The binder covers a largely helical, acid-rich surface on a DUF2202 domain-containing protein from Gammaproteobacteria, where glutamates lie among hydrophobic side chains and short stretches of loop.

Target sequence: MLVTGVPECCEVAWRAWHMDALYVGAFIEEVDMHDIEVAIDITSHEDIISVYEELLKGSRNHLRSFVSKIEAEGVVYKAQYLTQEEVDAIVDTSMERGSI

The binder is an antibody Fv, and it starts as: VH: QVQLVQSGAEVKKPGASVKVSCKASGYTINSYPLHWVRQAPGQGLEWMGYINPEGIYTNYHQNFKDRVTMTRDTSISTAYMELSRLRSDDTAVYYCARDLEPNSPPSAQDPWGQGTTVTVSS VL: DIVMSQSPSSLSASVGDRVTITCKSSQSLQSLMSYLNELAWYQQKPGKSPKLLIYWGSKLQSGVPDRFSGSGSGTDFTLTISSLQPEDFATYYCQQFRGSPTFGQGTKLEIK

The predicted pose of the binder on its target:
């Protein structure tokens, strides 16, 4: 036993659970961004659209963070809901700051 | 290599139905959305709808919603488009076309089937 | 439906010419989430099915010669053939896929 006291079976289960949670987080962001864009397309109120655009910025940053953590494990992230081209266009760009 | 091969030409009378098949090879048919597009003689392209990779969800253009059914049989790698209550203005070449991306609807389409000519005349 | 208007309806050009075809949409095709333009270009030869050339506004499909290029953003898009070849005789269609897909009416390119 190493200092951990955690059996090898538990370490494998923890890593699998961790990766599943990251994939779930990334999936949620992909769906949420699509839903927000649909909502923008059906509203004419510019102030509401502006709020949705800020939510989209936040969701893009969250997706970048989830994907970065997934790929740190040596895996290439495959889009779960959006097209791969859309995901790549988002995650291949830098984190966005607050009000621009 | 990815290929879509469609069933042969059909001649139908008004009021009948037609069912066009599209056999996929080189990929797993339940991995990508499949679109149906038609082209009347001398005219442009008209999108009819798609069926999602799982084969449960369909999205039909409003012009066809009450007359079209899109299905597939994954055991023989074949998709189907059935158009009922045919009219003379349904005379067209009907194409199946695979979406570029496995997840989201809709995007661009590649490849396309060779087309199936459906002629509706009395 | 989003209306796609192509210009010109037809044109004649010589081998080696630079050719441009334009496409205008009734509303913006740029995604607010990814900033990609949801527009494609297809080539269709007589008696054949369409062939994808360009997608996401400017991305060249695999196997398509690099003399084809797409540009533009929002509502105004251009397909350019930098040096026309004899095999480029065809009808060209733009397509939007931001909403229910719709196609432009087509541009017939004839080689002189």
């Amino acid at each position: 036993m190493l200092v951990t006291g955690v059996p090898e079976c538990c370490e494998v289960a923890w890593r699998a659970w961790h990766m599943d949670a990251l994939y779930v987080g990334a999936f949620i962001e992909e769906v949420d961004m699509h839903d927000i864009e649909v909502a923008i397309d059906i509203t004419s109120h510019e102030d509401i659209i502006s709020v949705y655009e800020e939510l989209l910025k936040g969701s893009r940053n969250h997706l970048r963070s989830f994907v970065s953590k997934i790929e740190a494990e040596g895996v290439v992230y495959k889009a779960q809901y959006l097209t791969q081209e859309e995901v790549d266009a988002i995650v291949d760009t830098s984190m966005e700051r607050g009000s621009i | 290599q990815v290929q879509l091969v469609q069933s042969g030409a059909e001649v139908k009378k008004p009021g009948a139905s037609v069912k066009v098949s599209c056999k996929a090879s080189g990929y797993t048919i339940n991995s990508y959305p499949l679109h149906w597009v038609r082209q009347a003689p001398g005219q442009g392209l008209e999108w009819m709808g798609y069926i999602n990779p799982e084969g449960i969800y369909t999205n039909y253009h409003q012009n066809f919603k009450d007359r079209v059914t899109m299905t597939r049989d994954t055991s023989i790698s074949t998709a189907y488009m059935e158009l009922s209550r045919l009219r003379s203005d349904d005379t067209a070449v009907y194409y199946c076309a695979r979406d570029l991306e496995p997840n989201s609807p809709p995007s661009a389409q590649d490849p396309w089937g060779q087309g199936t000519t459906v002629t509706v005349s009395s | 439906d989003i209306v796609m208007s192509q210009s010109p309806s037809s044109l004649s050009a010589s081998v080696g010419d630079r050719v441009t075809i334009t496409c205008k949409s009734s509303q913006s095709l740029q995604s607010l989430m990814s900033y990609l333009n949801e527009l494609a270009w297809y080539q269709q030869k007589p008696g054949k099915s369409p062939k994808l050339l360009i997608y996401w506004g400017s991305k060249l499909q695999s196997g398509v010669p690099d003399r084809f290029s797409g540009s533009g953003s929002g509502t105004d898009f251009t397909l350019t053939i930098s040096s026309l070849q004899p095999e480029d005789f065809a009808t060209y269609y733009c397509q939007q896929f931001r909403g229910s897909p719709t196609f432009g009416q087509g541009t017939k390119l004839e080689i002189k």

All structures and binding outcomes here are computed predictions, with no laboratory measurement behind them. Binder residues are marked HC (heavy chain) or LC (light chain) and numbered sequentially along each chain; unmarked residues belong to the target. Each variant is compared with the parent sequence, the best design up to that point, and its replacements are kept only if it ranks better.

## Variant 1: serines and a tryptophan

What comes of LC S31N + S34H + W56Y? The variant ranks far worse. In the parent sequence, LC S31 hydrogen-bonds to E37, LC S34 rests against E86 and I90, and LC W56 covers T83, E85 and E86. The variant cannot be placed reliably on the target, and no single replacement can be blamed.

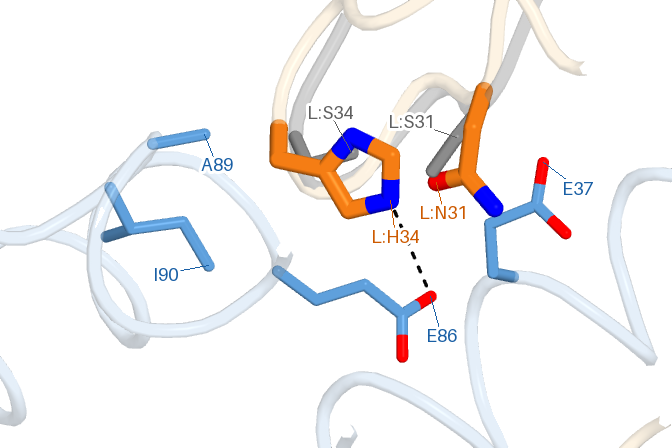
LC S34H and LC S31N near E37, E86, A89 and I90, with old side chains gray, new ones orange and target residues blue. In every panel, a dashed line is a polar contact in that particular model; some don't hold up in repeat predictions, and the text doesn't count them.

## Variant 2: arginine for tryptophan

How does LC W56R, in CDR-L2, fare? It ranks worse, and its binding geometry is uncertain. Arginine could in principle pair with E85 or E86, so the result suggests that tryptophan's broad ring matters more here than a complementary charge.

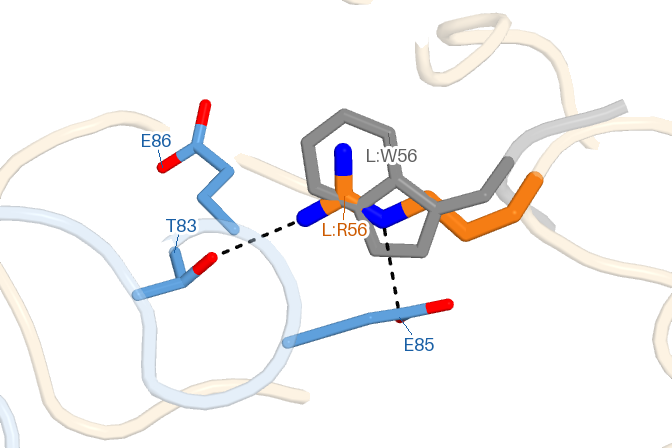
LC W56R beside T83, E85 and E86.

## Variant 3: an amide in CDR-L3

What does LC R98N do? The design ranks worse. The arginine forms salt bridges with E37 and D41, which neutral asparagine cannot do. That is the likely cause, though the new contacts are too uncertain to describe.

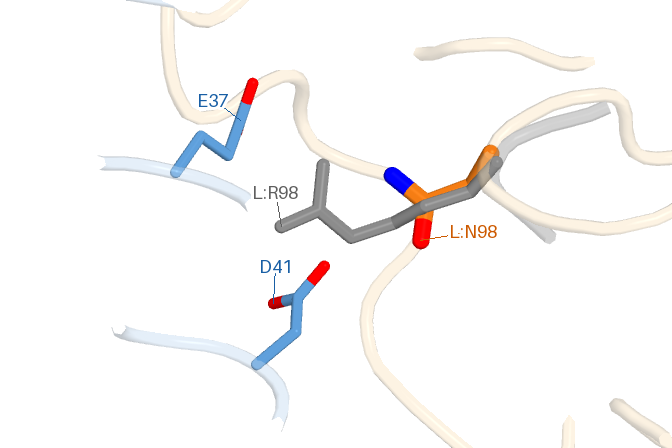
LC R98N, overlaid on the parent sequence's pose, near E37 and D41.

## Variant 4: arginine for lysine

Does LC K59R, in CDR-L2, make a difference? It ranks about the same. Lysine lies against E85 and forms a salt bridge with it. Arginine keeps the bridge, so either positive side chain appears to serve.

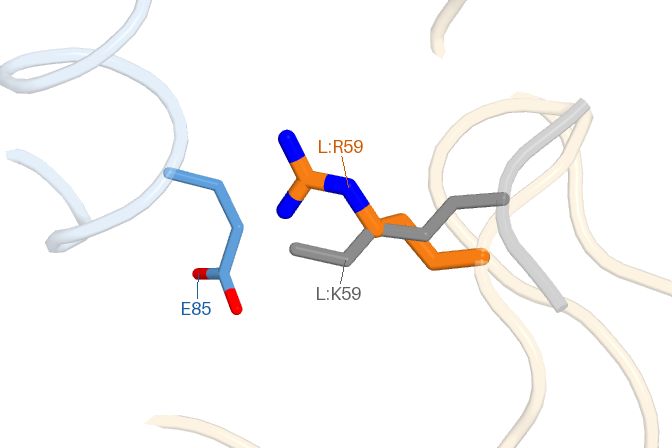
LC K59R next to E85.

## Variant 5: CDR-H3 and CDR-L1

What follows from HC N103A + LC E38R? The pair ranks better and becomes the parent sequence. LC E38 sat close to the similarly negative E86, whereas arginine forms salt bridges with E86 and E37, although LC R98 loses its bridge to E37.

HC N103 hydrogen-bonded to the A79 backbone and touched Y81 and L82. Alanine sits against L82 and T83, while HC P105 now meets Y81. Turning repulsion into attraction is a plausible explanation, but neither replacement is tested alone.

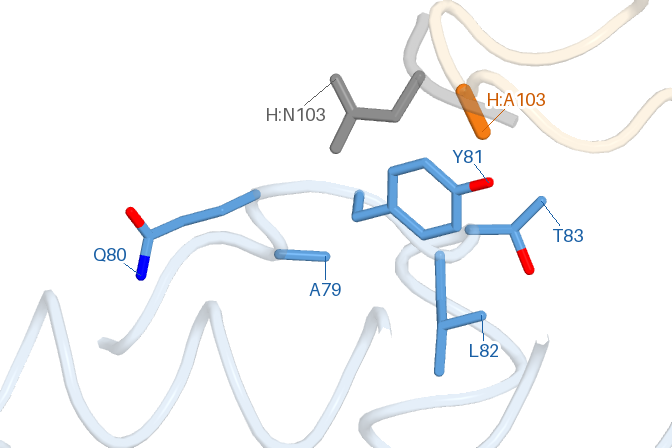
HC N103A along the target stretch from A79 to T83.

## Variant 6: larger residues in CDR-L1

Where does LC S31T + Y35W land? It ranks roughly level with the parent sequence. Threonine only grazes E37, where serine made a hydrogen bond. Tryptophan gives up tyrosine's hydrogen bond to R60 but still lies against it and reaches E96. With other contacts to E37 also rearranging, gains and losses may cancel.

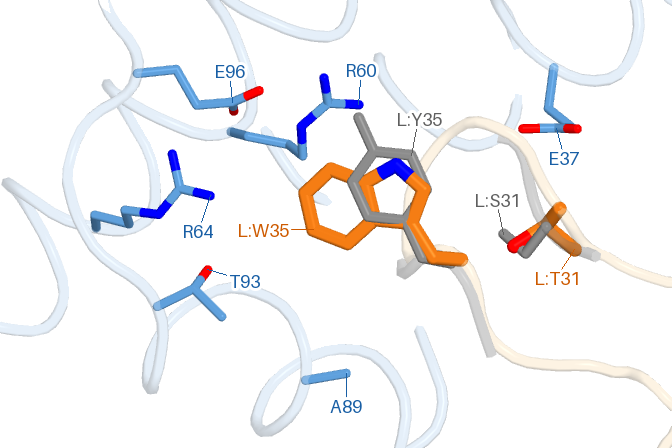
LC Y35W and LC S31T with target residues including E37, R60 and E96.

## Variant 7: lysine for glycine

What is the effect of LC G99K, in CDR-L3? It ranks better and is carried forward. Glycine had no stable contact, while lysine rests against D41. Added contact and a positive charge near an acid probably help, although no salt bridge appears. Nearby, LC S31 switches its hydrogen bond from E37 to E86.

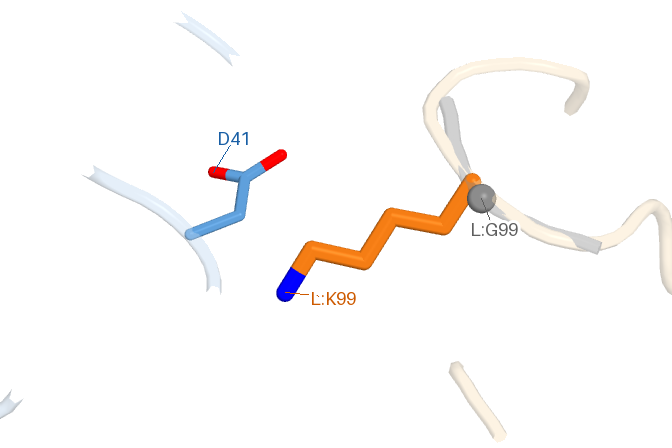
LC G99K beside D41.

## Variant 8: histidine in CDR-H3

How does HC E101H compare? This variant ranks worse. Both residues touch T83, and histidine removes a negative charge near E85. However, HC A103 loses its packing and HC S104 loses its backbone hydrogen bond with Y81, suggesting that the loop sits less well.

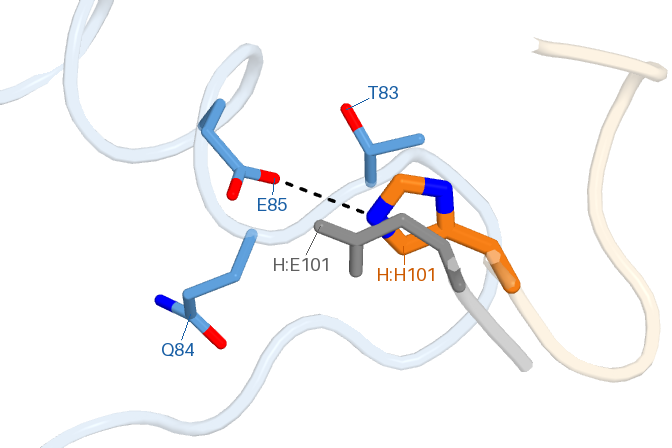
HC E101H near T83, Q84 and E85.

## Variant 9: branched and aromatic side chains

What happens with HC E101T + LC M33I + LC L36Y? Together they rank worse. Threonine still touches T83, and isoleucine retains methionine's contacts with target M33, H34, E37 and L82. Tyrosine keeps leucine's contacts with E85 and A89 but loses E86, as do the hydrogen bonds from LC S31 and LC S34. CDR-L1 may be displaced, though the responsible replacement is unclear.

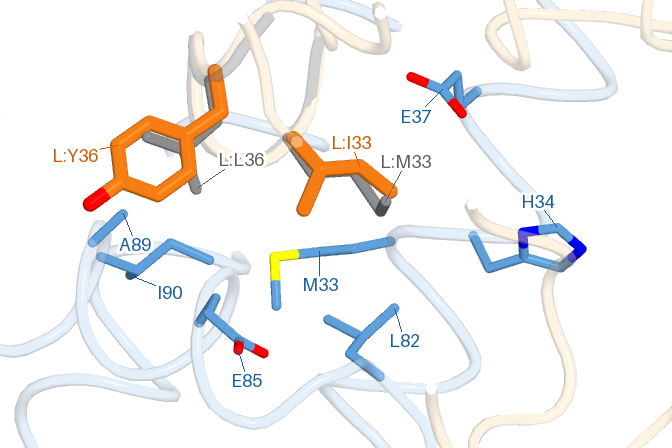
LC M33I and LC L36Y among target residues including M33, L82, E85 and A89.

## Variant 10: polar residues in CDR-L1

What about LC M33Q + L36S? It ranks far worse, with no dependable bound structure. LC M33 normally nestles against target M33 and L82, while LC L36 lies over E85, E86 and A89. A polar amide and a small hydroxyl-bearing side chain probably cannot reproduce that hydrophobic packing.

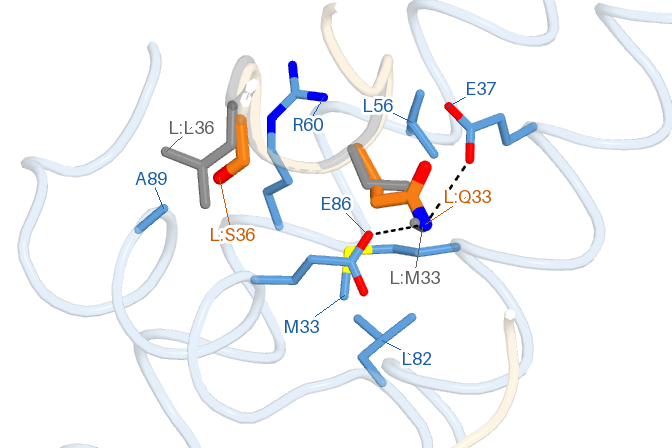
LC M33Q and LC L36S near target M33, L56, L82, E86 and A89.

## Variant 11: proline for serine

Does HC S104P shift the ranking? It stays about the same. Proline lacks a backbone NH, and serine's backbone hydrogen bond with Y81 disappears, but contact with Y81 remains. That bond alone seems dispensable.

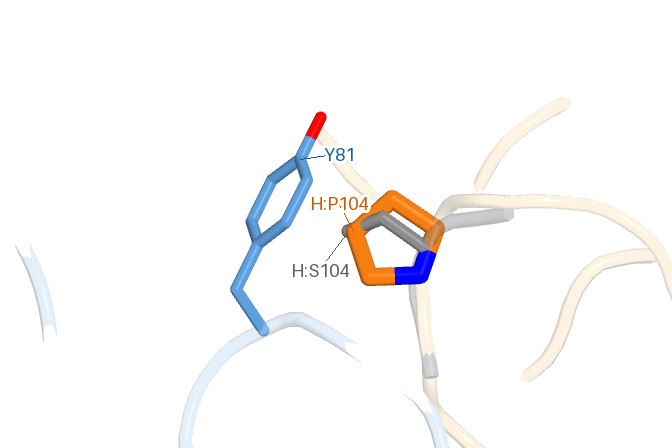
HC S104P next to Y81.

## Variant 12: tyrosine for leucine

How does LC L32Y perform? It ranks on a par with the parent sequence and is not kept. The backbone hydrogen bonds to E37 and R60 survive, as does contact with I40, while the side chain trades E37 for E53. The site appears to have room for a ring.

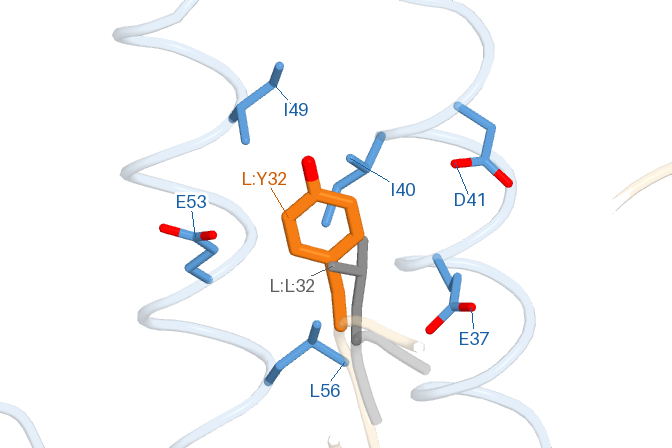
LC L32Y with target residues including E37, I40 and E53.

## Variant 13: arginine in CDR-H3

What does HC P105R bring? The replacement ranks worse. Proline rested on H34 and Y81; arginine instead forms salt bridges with E37 and E86 and a backbone hydrogen bond with Y81. Meanwhile, LC R38 loses its bridge to E37, and LC S31 and LC S34 lose their bonds to E86. In this setting, the new contacts may come at the expense of existing ones.

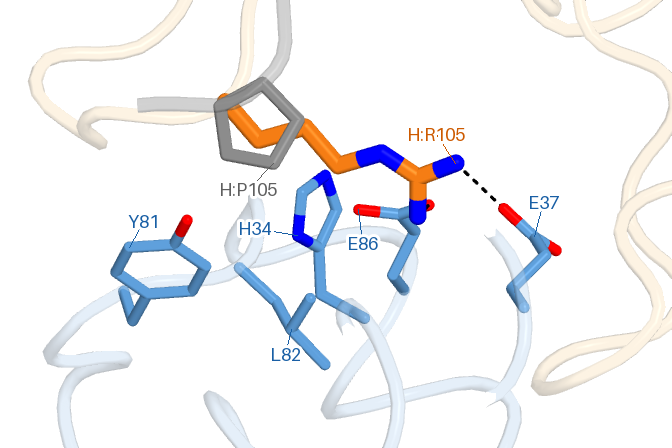
HC P105R near H34, E37, Y81, L82 and E86.

## Variant 14: glutamine and glycine

How does HC E101Q + LC Y35G turn out? It ranks worse. Glutamine preserves the T83 contact, but glycine gives up tyrosine's packing and hydrogen bond with R60. Losing the ring is the likelier cause, although the pair does not isolate it.

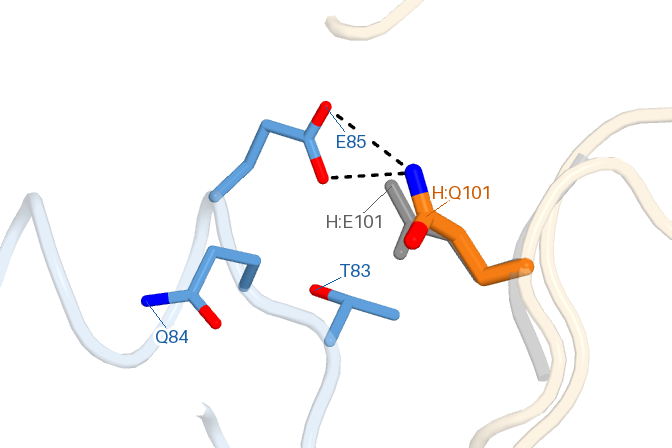
HC E101Q beside T83, Q84 and E85.

## Variant 15: nonpolar replacements

Where does HC P105F + LC L36M + LC R38A rank? Worse than the parent sequence. Phenylalanine keeps proline's partners, methionine loses leucine's contact with E86, and alanine abandons the salt bridges to E37 and E86. This fits a role for positive charge at LC 38 without proving it.

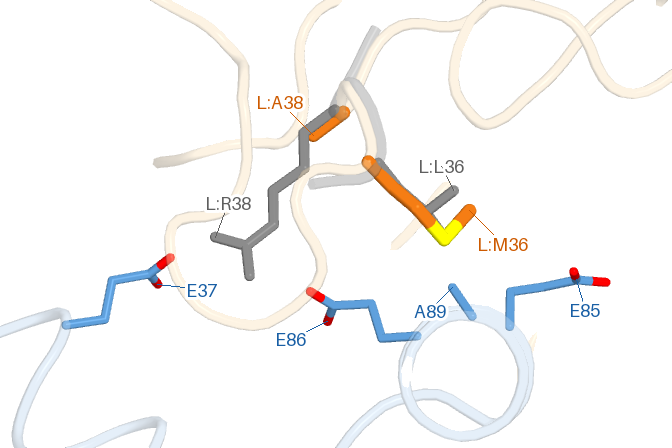
LC L36M and LC R38A near E37, E85, E86 and A89.

## Variant 16: prolines and a leucine

What results from HC P102N + HC P105R + LC L32Y? The combination ranks better and becomes the parent sequence. HC R105 again bridges to E37 and E86, this time keeping contact with H34. LC Y32 lies against I40 and E53, and neighbouring LC M33 reaches L56.

HC 102 makes no lasting target contact before or after. Since the arginine alone ranks worse and the tyrosine alone is neutral, the benefit seems to depend on context. Asparagine might let CDR-H3 adjust, but the contacts do not settle this.

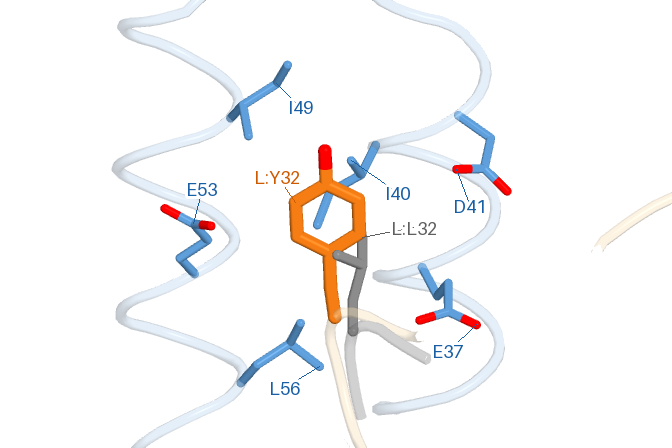
LC L32Y among target residues including I40, E53 and L56.

## Variant 17: CDR-L1 and CDR-L3

How does the design respond to LC Y32F + K99G? It ranks far worse. Phenylalanine keeps tyrosine's contacts, whereas glycine loses D41, and HC R105 loses its bridge to E86. Together with variant 7, this points to the missing lysine, though the lost hydroxyl may contribute.

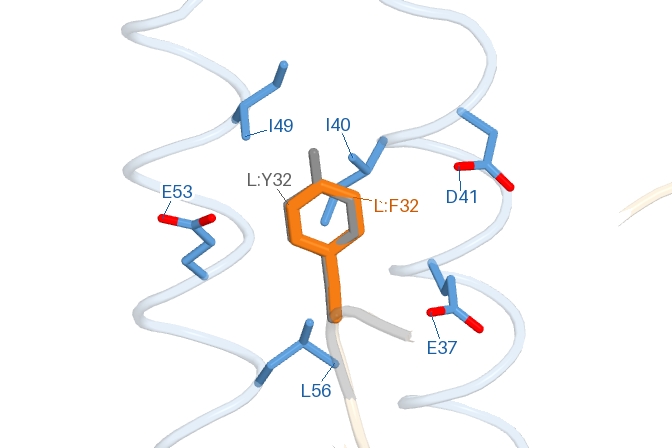
LC Y32F with target residues including E37, I40 and E53.

## Variant 18: lysine for methionine

What does LC M33K change? The design ranks far worse. Methionine fits against target M33, L56 and L82, with backbone hydrogen bonds to E37 and R60. Lysine only brushes L56 and R60, probably because burying a charge in this hydrophobic patch is costly.

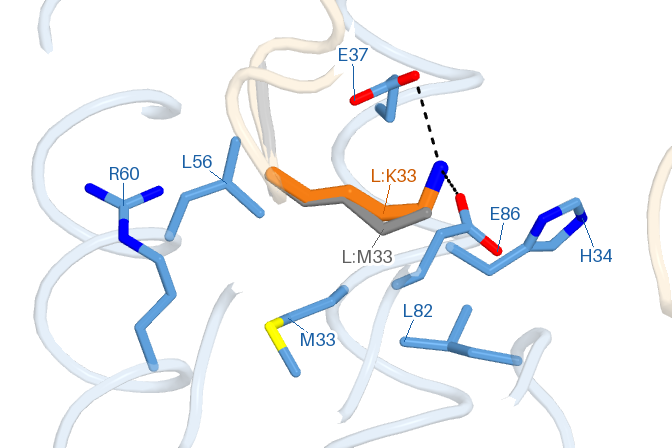
LC M33K near target M33, L56, R60 and L82.

## What the target wants

The best design is variant 16, which carries HC P102N + N103A + P105R and LC L32Y + E38R + G99K. It ranks far better than the start, and its interface is predicted with confidence.

Final sequence: VH: QVQLVQSGAEVKKPGASVKVSCKASGYTINSYPLHWVRQAPGQGLEWMGYINPEGIYTNYHQNFKDRVTMTRDTSISTAYMELSRLRSDDTAVYYCARDLENASRPSAQDPWGQGTTVTVSS VL: DIVMSQSPSSLSASVGDRVTITCKSSQSLQSYMSYLNRLAWYQQKPGKSPKLLIYWGSKLQSGVPDRFSGSGSGTDFTLTISSLQPEDFATYYCQQFRKSPTFGQGTKLEIK

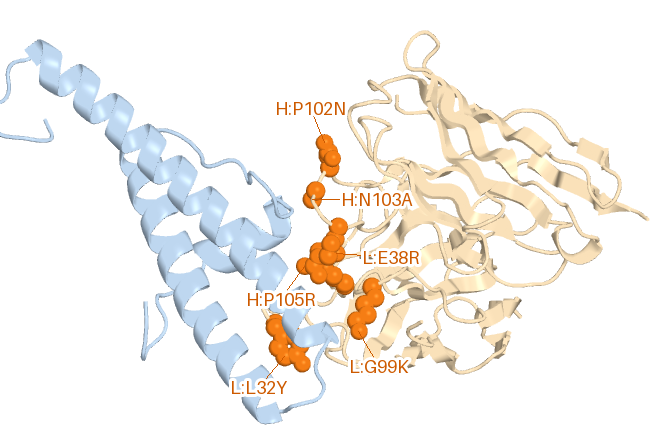
The final complex, with the target pale blue, the binder pale orange and side chains that differ from the start as orange spheres.

The predictions favor positive side chains facing the target's acids: LC R38 at E86, LC R98 at E37 and D41, LC K99 at D41, and lysine or arginine at LC 59 for E85. HC R105 is favored only in combination with its accompanying replacements.

They also favor close hydrophobic and aromatic packing, with LC M33 against target M33, L56 and L82, LC L36 over A89, and LC W56 across T83, E85 and E86. LC 35 appears to need a ring against R60, while LC 32 accepts leucine or tyrosine and bonds through its backbone. CDR-H3 follows the Y81 to T83 loop, and every variant that replaces HC E101 ranks worse, despite that residue's proximity to E85.

The predictions argue against charged or polar residues at LC 33, losing the tryptophan at LC 56, and stripping positive side chains from CDR-L3. Even on this acidic surface, added positive charge appears to help only where the hydrophobic fit is preserved.